Mutating a minibinder against a ribosomal protein N-acetylase

The starting design is a 77-residue minibinder with no well-defined position on its target, an acetyltransferase annotated as a ribosomal protein N-acetylase. All structures and binding outcomes here are computed, not measured.

Target: MDLRLKLLSPDQVGENYVKWMNDPEVTRYLESRFRPYTKQDLVDFVRSVSSSGRDFLFGIFDGDVHIGNIKIGSVDWKHRYGDLGLVIGLKEYWGRGIATEAIRFCCSYAHRELGLRKLFAGIYDGNTGSLKAFLKAGFRQVGVLQEHRLLDGVYVDEVLVEKLLARL

Starting binder: IKLDRGNGKQKFVVHVAKSLLKGFGEVGFSSENEKKMKELLKKLEDPNLSKEERKKLTEELEEAAKKYFAEYIKYYQ

In silico complex, binder last:
């Protein structure tokens, strides 16, 4: 695998990205799962985050194949922290440690290039793959938001994790 | 896993520079490197730039952004 992260631009919204955003298996633990997305919806989203000054949306690529996204988002420049969210959109790429490596890269990038002191993330309870990837990347569980997300007709917890970057 | 800035890396550097300008500007931070970055961004809007001119301006913008970042971190320690 030749994995690379690229800051995603609107002209890079392709078939893979549209398909995985509309695949219920891929979006099961994502807030995006509540509605379908057109290509134009995703183009508009990418354009919006590219101009926010607080979001750094990377596409994850294997060669020229767009396989997922990872975003350093909601950056607070006063307190110097941000959140992290990701999706591995192509199911054949699951279970290969790609999420862990992308998270590690973004931790380094956030610290060295953006001056951030901390990243955090919220993970639906039951999303054991994501929790494991964050823990392997050095995040620590710091709390639980009880019954925070609606999933399959019930409210499930959201696990909160964080990593202090200055101690890299 | 590697960062791919793209061919010529201009889009990547411009995106990061604009984000830093917007973010550090929101907290009121200003410096000569901020001014230099704004000037370089304006020059990079010229559609008639040669490939070599774009590369040079992009490298200058990246260097100015690194300095602006370093100033910001030092100021807010």
């Amino acid at each position: 695998m030749d994995l690379r992260l690229k800051l995603l631009s609107p002209d890079q919204v392709g078939e893979n990205y549209v398909k995985w955003m509309n695949d219920p298996e891929v979006t099961r633990y994502l807030e995006s799962r509540f509605r379908p997305y057109t290509k134009q919806d995703l183009v508009d989203f990418v354009r919006s985050v590219s101009s926010s000054g607080r979001d750094f949306l990377f596409g994850i690529f294997d060669g020229d194949v767009h396989i997922g996204n990872i975003k350093i988002g909601s950056v607070d420049w006063k307190h110097r922290y941000g959140d992290l969210g990701l999706v591995i959109g192509l199911k054949e790429y699951w279970g290969r440690g790609i999420a862990t490596e992308a998270i590690r890269f973004c931790c380094s990038y956030a610290h060295r290039e953006l001056g951030l002191r901390k990243l955090f993330a919220g993970i639906y309870d039951g999303n054991t793959g994501s929790l494991k990837a964050f823990l392997k990347a050095g995040f620590r569980q710091v709390g639980v938001l009880q019954e925070h997300r609606l999933l399959d007709g019930v409210y499930v917890d959201e696990v909160l994790v964080e990593k202090l970057l200055a101690r890299l | 896993i590697k960062l791919d800035r793209g061919n010529g890396k201009q889009k990547f550097v411009v995106h990061v520079a604009k984000s830093l300008l917007k973010g550090f500007g929101e907290v009121g931070f200003s410096s000569e490197n901020e001014k230099k970055m704004k000037e370089l961004l304006k020059k990079l809007e010229d559609p008639n730039l040669s490939k070599e001119e774009r590369k040079k301006l992009t490298e200058e913008l990246e260097e100015a952004a690194k300095k602006y970042f370093a100033e910001y971190i030092k100021y807010y320690q």

Each candidate is built from the baseline, the best design so far, and compared with it. Mutations always refer to the binder.

D4L + V16Q + V27D versus the baseline: predicted to be weaker. A loop aspartate becomes hydrophobic, and two valines in helix 1 become polar. Neither design is placed reliably, so contacts cannot explain the decline, and the starting design stays.

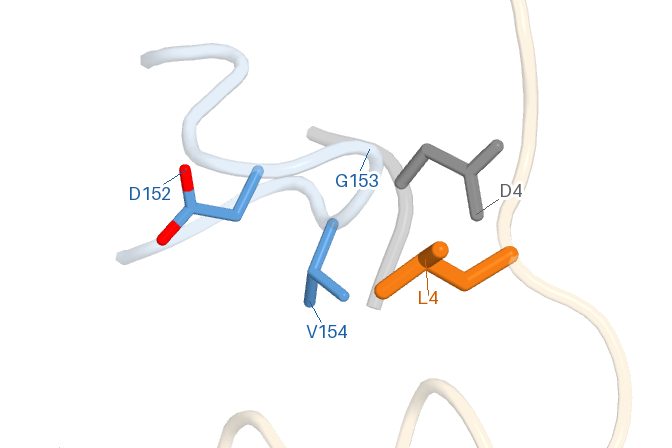
D4L near target D152, G153 and V154, with the old binder overlaid on the new pose, the old side chain gray, the new one orange and target residues blue. Only one of the repeated predictions is pictured each time, with dashes for its possible hydrogen bonds; some don't hold up in repeat predictions, and the text doesn't count them.

Next is F24V, and predicted affinity is about the same. This trades an aromatic ring in helix 1 for a small branched side chain. The binder's position remains uncertain, which leaves little to interpret, and F24 is retained.

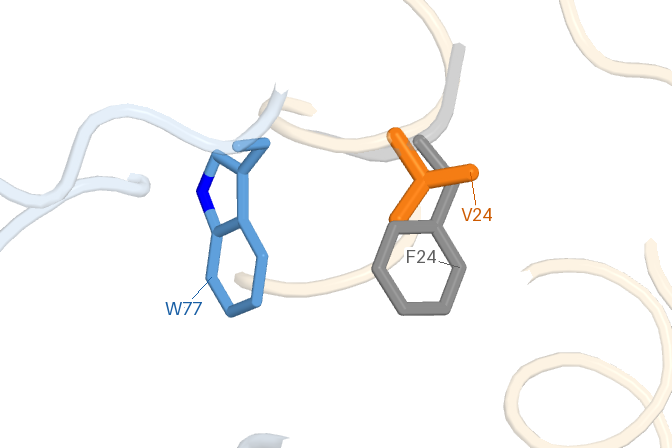
F24V beside target W77.

The F12Y variant is predicted to bind far better. The binder now settles into a defined pose, with Y12 of helix 1 lying against target L7 and Y109 and hydrogen bonding to the latter. Tyrosine differs from phenylalanine only by a hydroxyl, so that directional bond plausibly fixes the ring in place. This becomes the baseline.

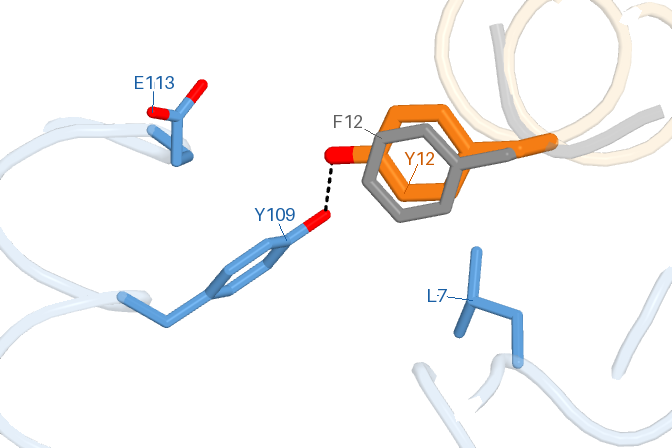
F12Y with target L7, Y109 and E113.

What is modeled here is D4L alone, and it appears to impair binding severely. In the binder's loop, D4 rests against target R4 and K6, forms a salt bridge with that lysine and shares a backbone hydrogen bond with target L5. With leucine, the pose becomes uncertain. Losing the negative charge beside a basic patch is a likely cause, and D4 stays.

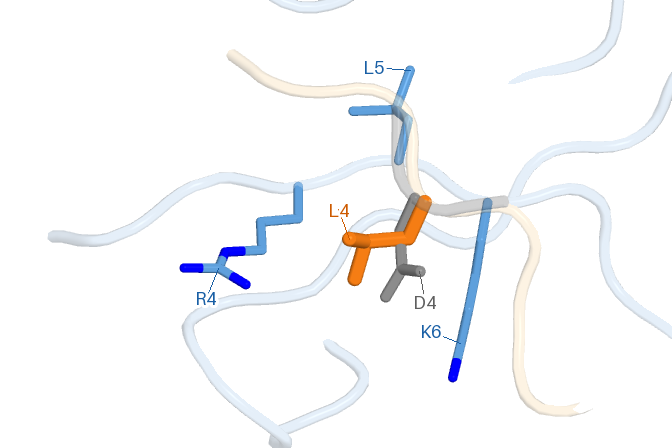
D4L with target R4, L5 and K6.

L20V against the baseline: weaker in the prediction. L20 in helix 1 leans on target W77, whereas valine keeps no consistent contact. The shorter side chain probably cannot reach the indole ring, and the mutation is dropped.

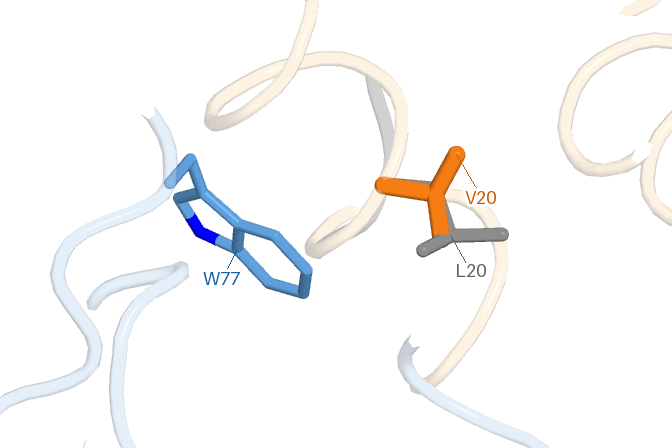
L20V beside target W77.

With Y72R, predicted affinity worsens. Y72 in helix 3 hydrogen bonds to the backbone of target W77 and lies along target R80. Arginine does neither, and its charge may be unwelcome near another arginine. Elsewhere, binder H15 gains a hydrogen bond to the backbone of target D55 and contact with target F56, and binder Y76 meets target R80. These gains apparently fall short, so the baseline holds.

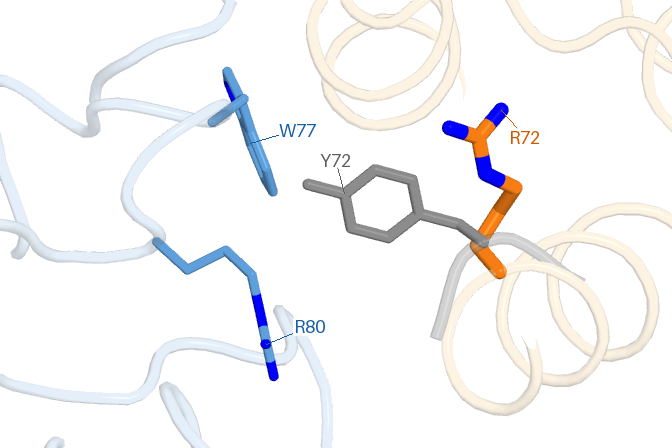
Y72R with target W77 and R80.

The G23L variant is expected to bind far worse. G23 in helix 1 only grazes target W77, yet leucine here leaves the binder without a dependable pose. Glycine may matter because it takes up so little room, letting the helix approach the target closely. It is kept.

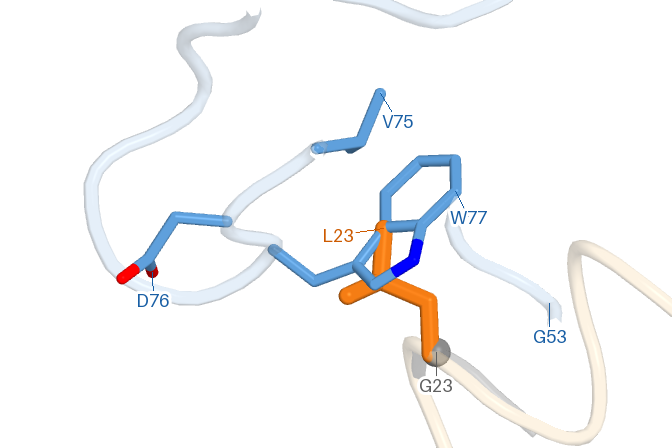
G23L overlaid on the earlier design's pose, with target G53, V75, D76 and W77.

Modeled together, L20F + K22S + Y72V appear to enhance binding. In helix 1, F20 keeps leucine's contact with target W77 and offers it an aromatic face. K22 lies against target S52 and G53, while its serine replacement just brushes G53. In helix 3, V72 gives up the tyrosine's contacts with target W77 and R80. Binder H15 again engages target D55 and F56, but it also does so with Y72R, so that alone cannot explain the gain. No single mutation can be credited, and all three enter the baseline.

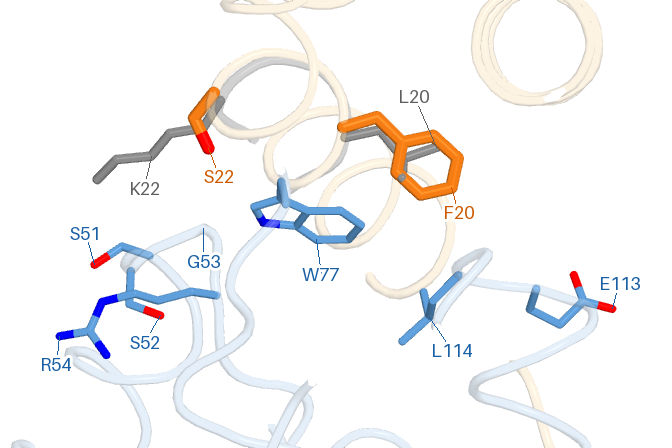
L20F + K22S with target S52, G53, W77 and L114.

I1M versus the baseline: predicted to be about equivalent. At the start of the binder's loop, isoleucine nestles among target L3, L5, E101, A102 and F105. Methionine reaches all of these except F105, suggesting that either hydrophobic side chain fills the site adequately. I1 remains.

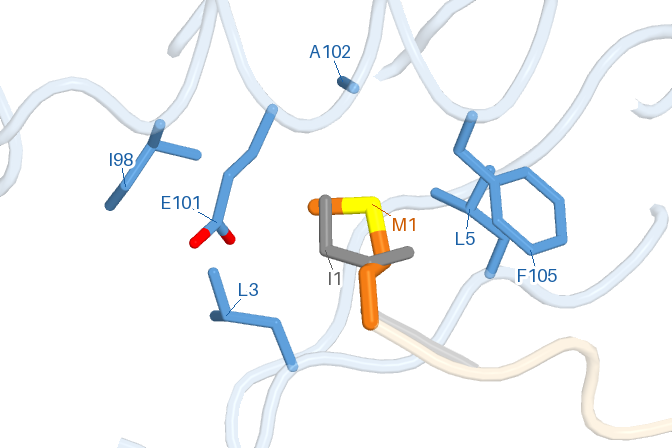
I1M with target L3, L5, E101, A102 and F105.

For K11W, computed affinity improves. The lysine in helix 1 forms a salt bridge with target D11. Tryptophan gives that up and spreads across target L7, S9, P10 and S50. Surface salt bridges compete with water and often contribute little, so covering this patch with a broad ring is plausibly the better trade. W11 is carried forward.

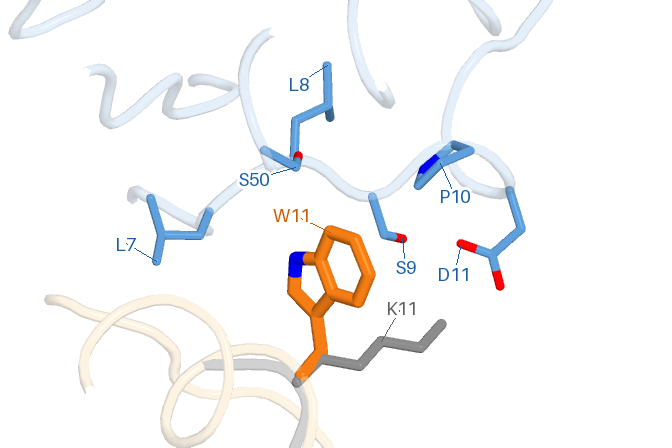
K11W with target L7, S9, P10, D11 and S50.

The K2L + L3D + H15I variant is predicted to bind far worse. In the baseline, the backbone of binder K2 hydrogen bonds with target L3 and L5, although its charge sits near that of target R4. Binder L3 tucks against target F58, F105 and Y109. In helix 1, H15 touches target L7, S50 and F56 and bonds to the backbone of target D55. The candidate has no reliable pose and is set aside. Placing aspartate among aromatic rings is a reasonable suspect, but the three effects cannot be separated.

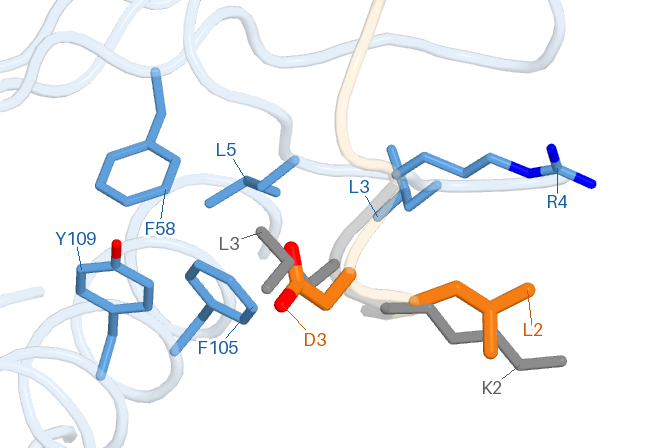
K2L + L3D with target L3, R4, L5, F58, F105 and Y109.

The mutation modeled in this case is F20Y, and it appears to leave binding largely unaffected. The phenylalanine's contacts with target W77 and L114 give way to a hydrogen bond with the backbone of target E113. Binder E26 gains a salt bridge to target K78 and binder Y76 engages target W77 and R80, while binder L3 loses touch with target Y109. Gains and losses may cancel, and F20 stays.

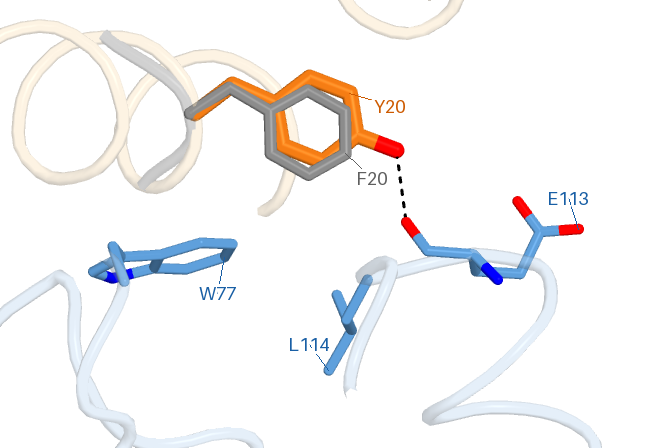
F20Y with target W77, E113 and L114.

L3A + D4N + F69N against the baseline: predicted to be much weaker. Alanine shrinks the loop side chain that meets the target's aromatic cluster, and D4N removes the charge that pairs with target K6. In helix 3, F69N takes away a ring that rests on target E113, L114 and G115. The binder no longer has a clear placement. Any of these losses could contribute, and none of the mutations is kept.

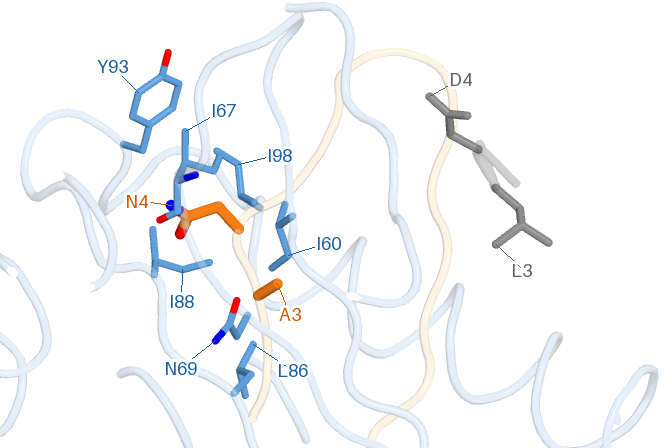
L3A + D4N overlaid on the earlier design's pose, with target I60, I67, L86, I88 and Y93.

The L3F variant is expected to bind far worse. Phenylalanine meets the same target residues as the loop leucine: F58, F105 and Y109. However, binder D4 loses its salt bridge to target K6, while binder Y76 gains contact with target R80. The larger ring may shift the loop enough to disturb its neighbor. The baseline is unchanged.

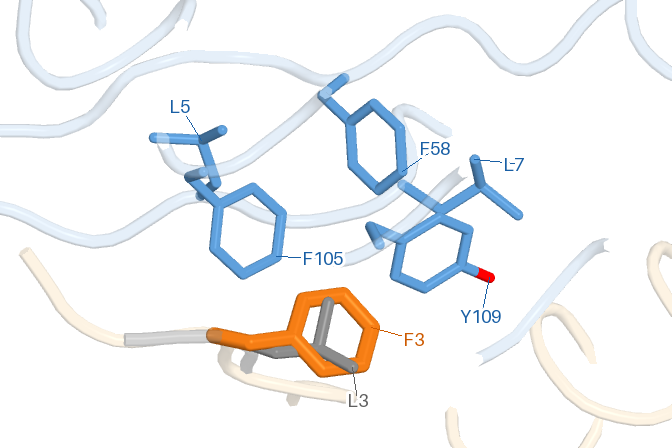
L3F with target L5, L7, F58, F105 and Y109.

When L3I is modeled, it appears to impair binding. Isoleucine also reaches target F58, F105 and Y109, and binder Y76 adds contact with target R80 and a hydrogen bond to the backbone of target W77. The contacts do not explain the decline, though branching nearer the backbone may fit less comfortably. Leucine stays.

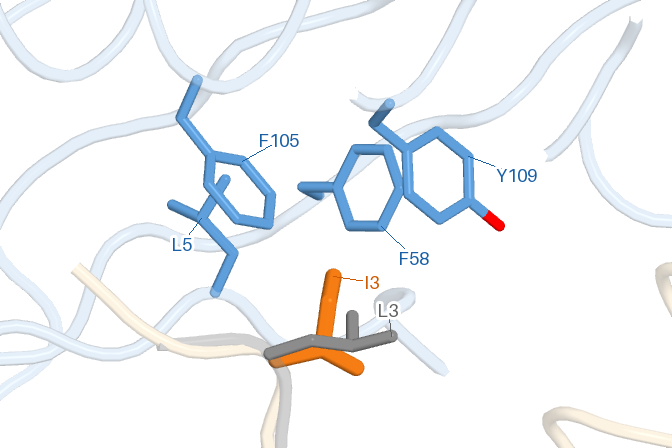
L3I with target L5, F58, F105 and Y109.

What is modeled now is E34Q, and binding appears essentially unchanged. Neither glutamate nor glutamine at this helix 2 position makes lasting contact with the target, which probably explains why removing the charge matters little. E34 is retained.

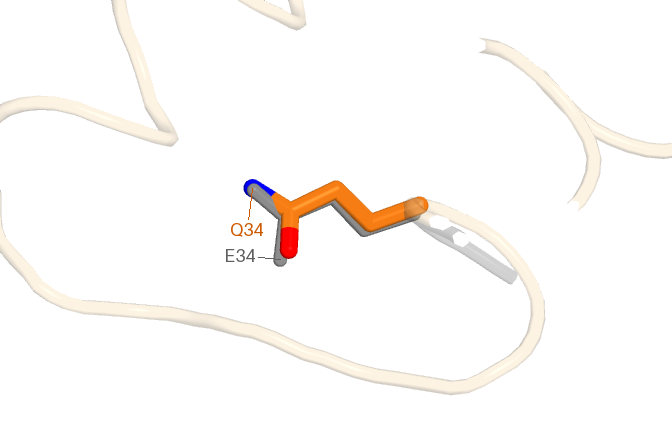
E34Q, with no target residue close enough to draw.

The best design overall carries K11W + F12Y + L20F + K22S + Y72V. It is predicted to bind far better than the starting design, through a confidently modeled interface.

Final binder: IKLDRGNGKQWYVVHVAKSFLSGFGEVGFSSENEKKMKELLKKLEDPNLSKEERKKLTEELEEAAKKYFAEVIKYYQ

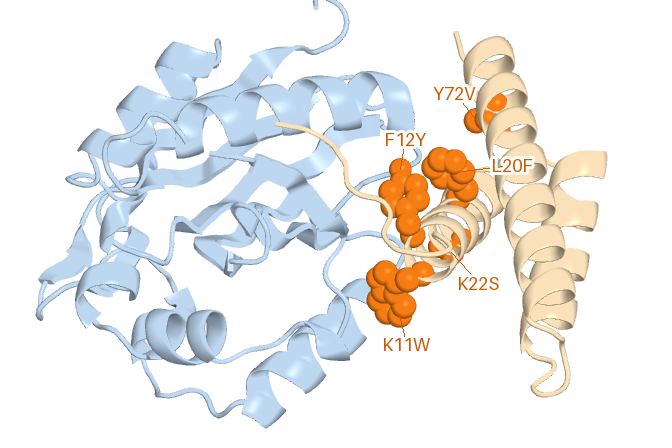
The final complex, with the target pale blue, the binder pale orange and side chains that differ from the start as orange spheres.

The predictions favor a binder whose opening loop pairs with the target's strand, through backbone hydrogen bonds from binder positions 2 and 4 to target L3 and L5. That loop does best with isoleucine or methionine at position 1, leucine at 3 against target F58, F105 and Y109, and aspartate at 4 beside target K6.

In helix 1, the clearest preferences are tyrosine at 12, hydrogen bonding to target Y109, and tryptophan at 11, covering the patch around target P10. Glycine suits position 23, and phenylalanine and tyrosine do about equally well at 20. Binder H15 and S19 by target F56, binder F24 and V27 by target W77 and K78, and binder F69 by target L114 complete the interface, although their individual contributions to this pose are untested.

The predictions disfavor reshaping the binder's leucine at 3, even conservatively, making position 4 hydrophobic, omitting the hydroxyl at 12, shortening position 20 to valine, adding bulk at 23 and placing arginine at 72.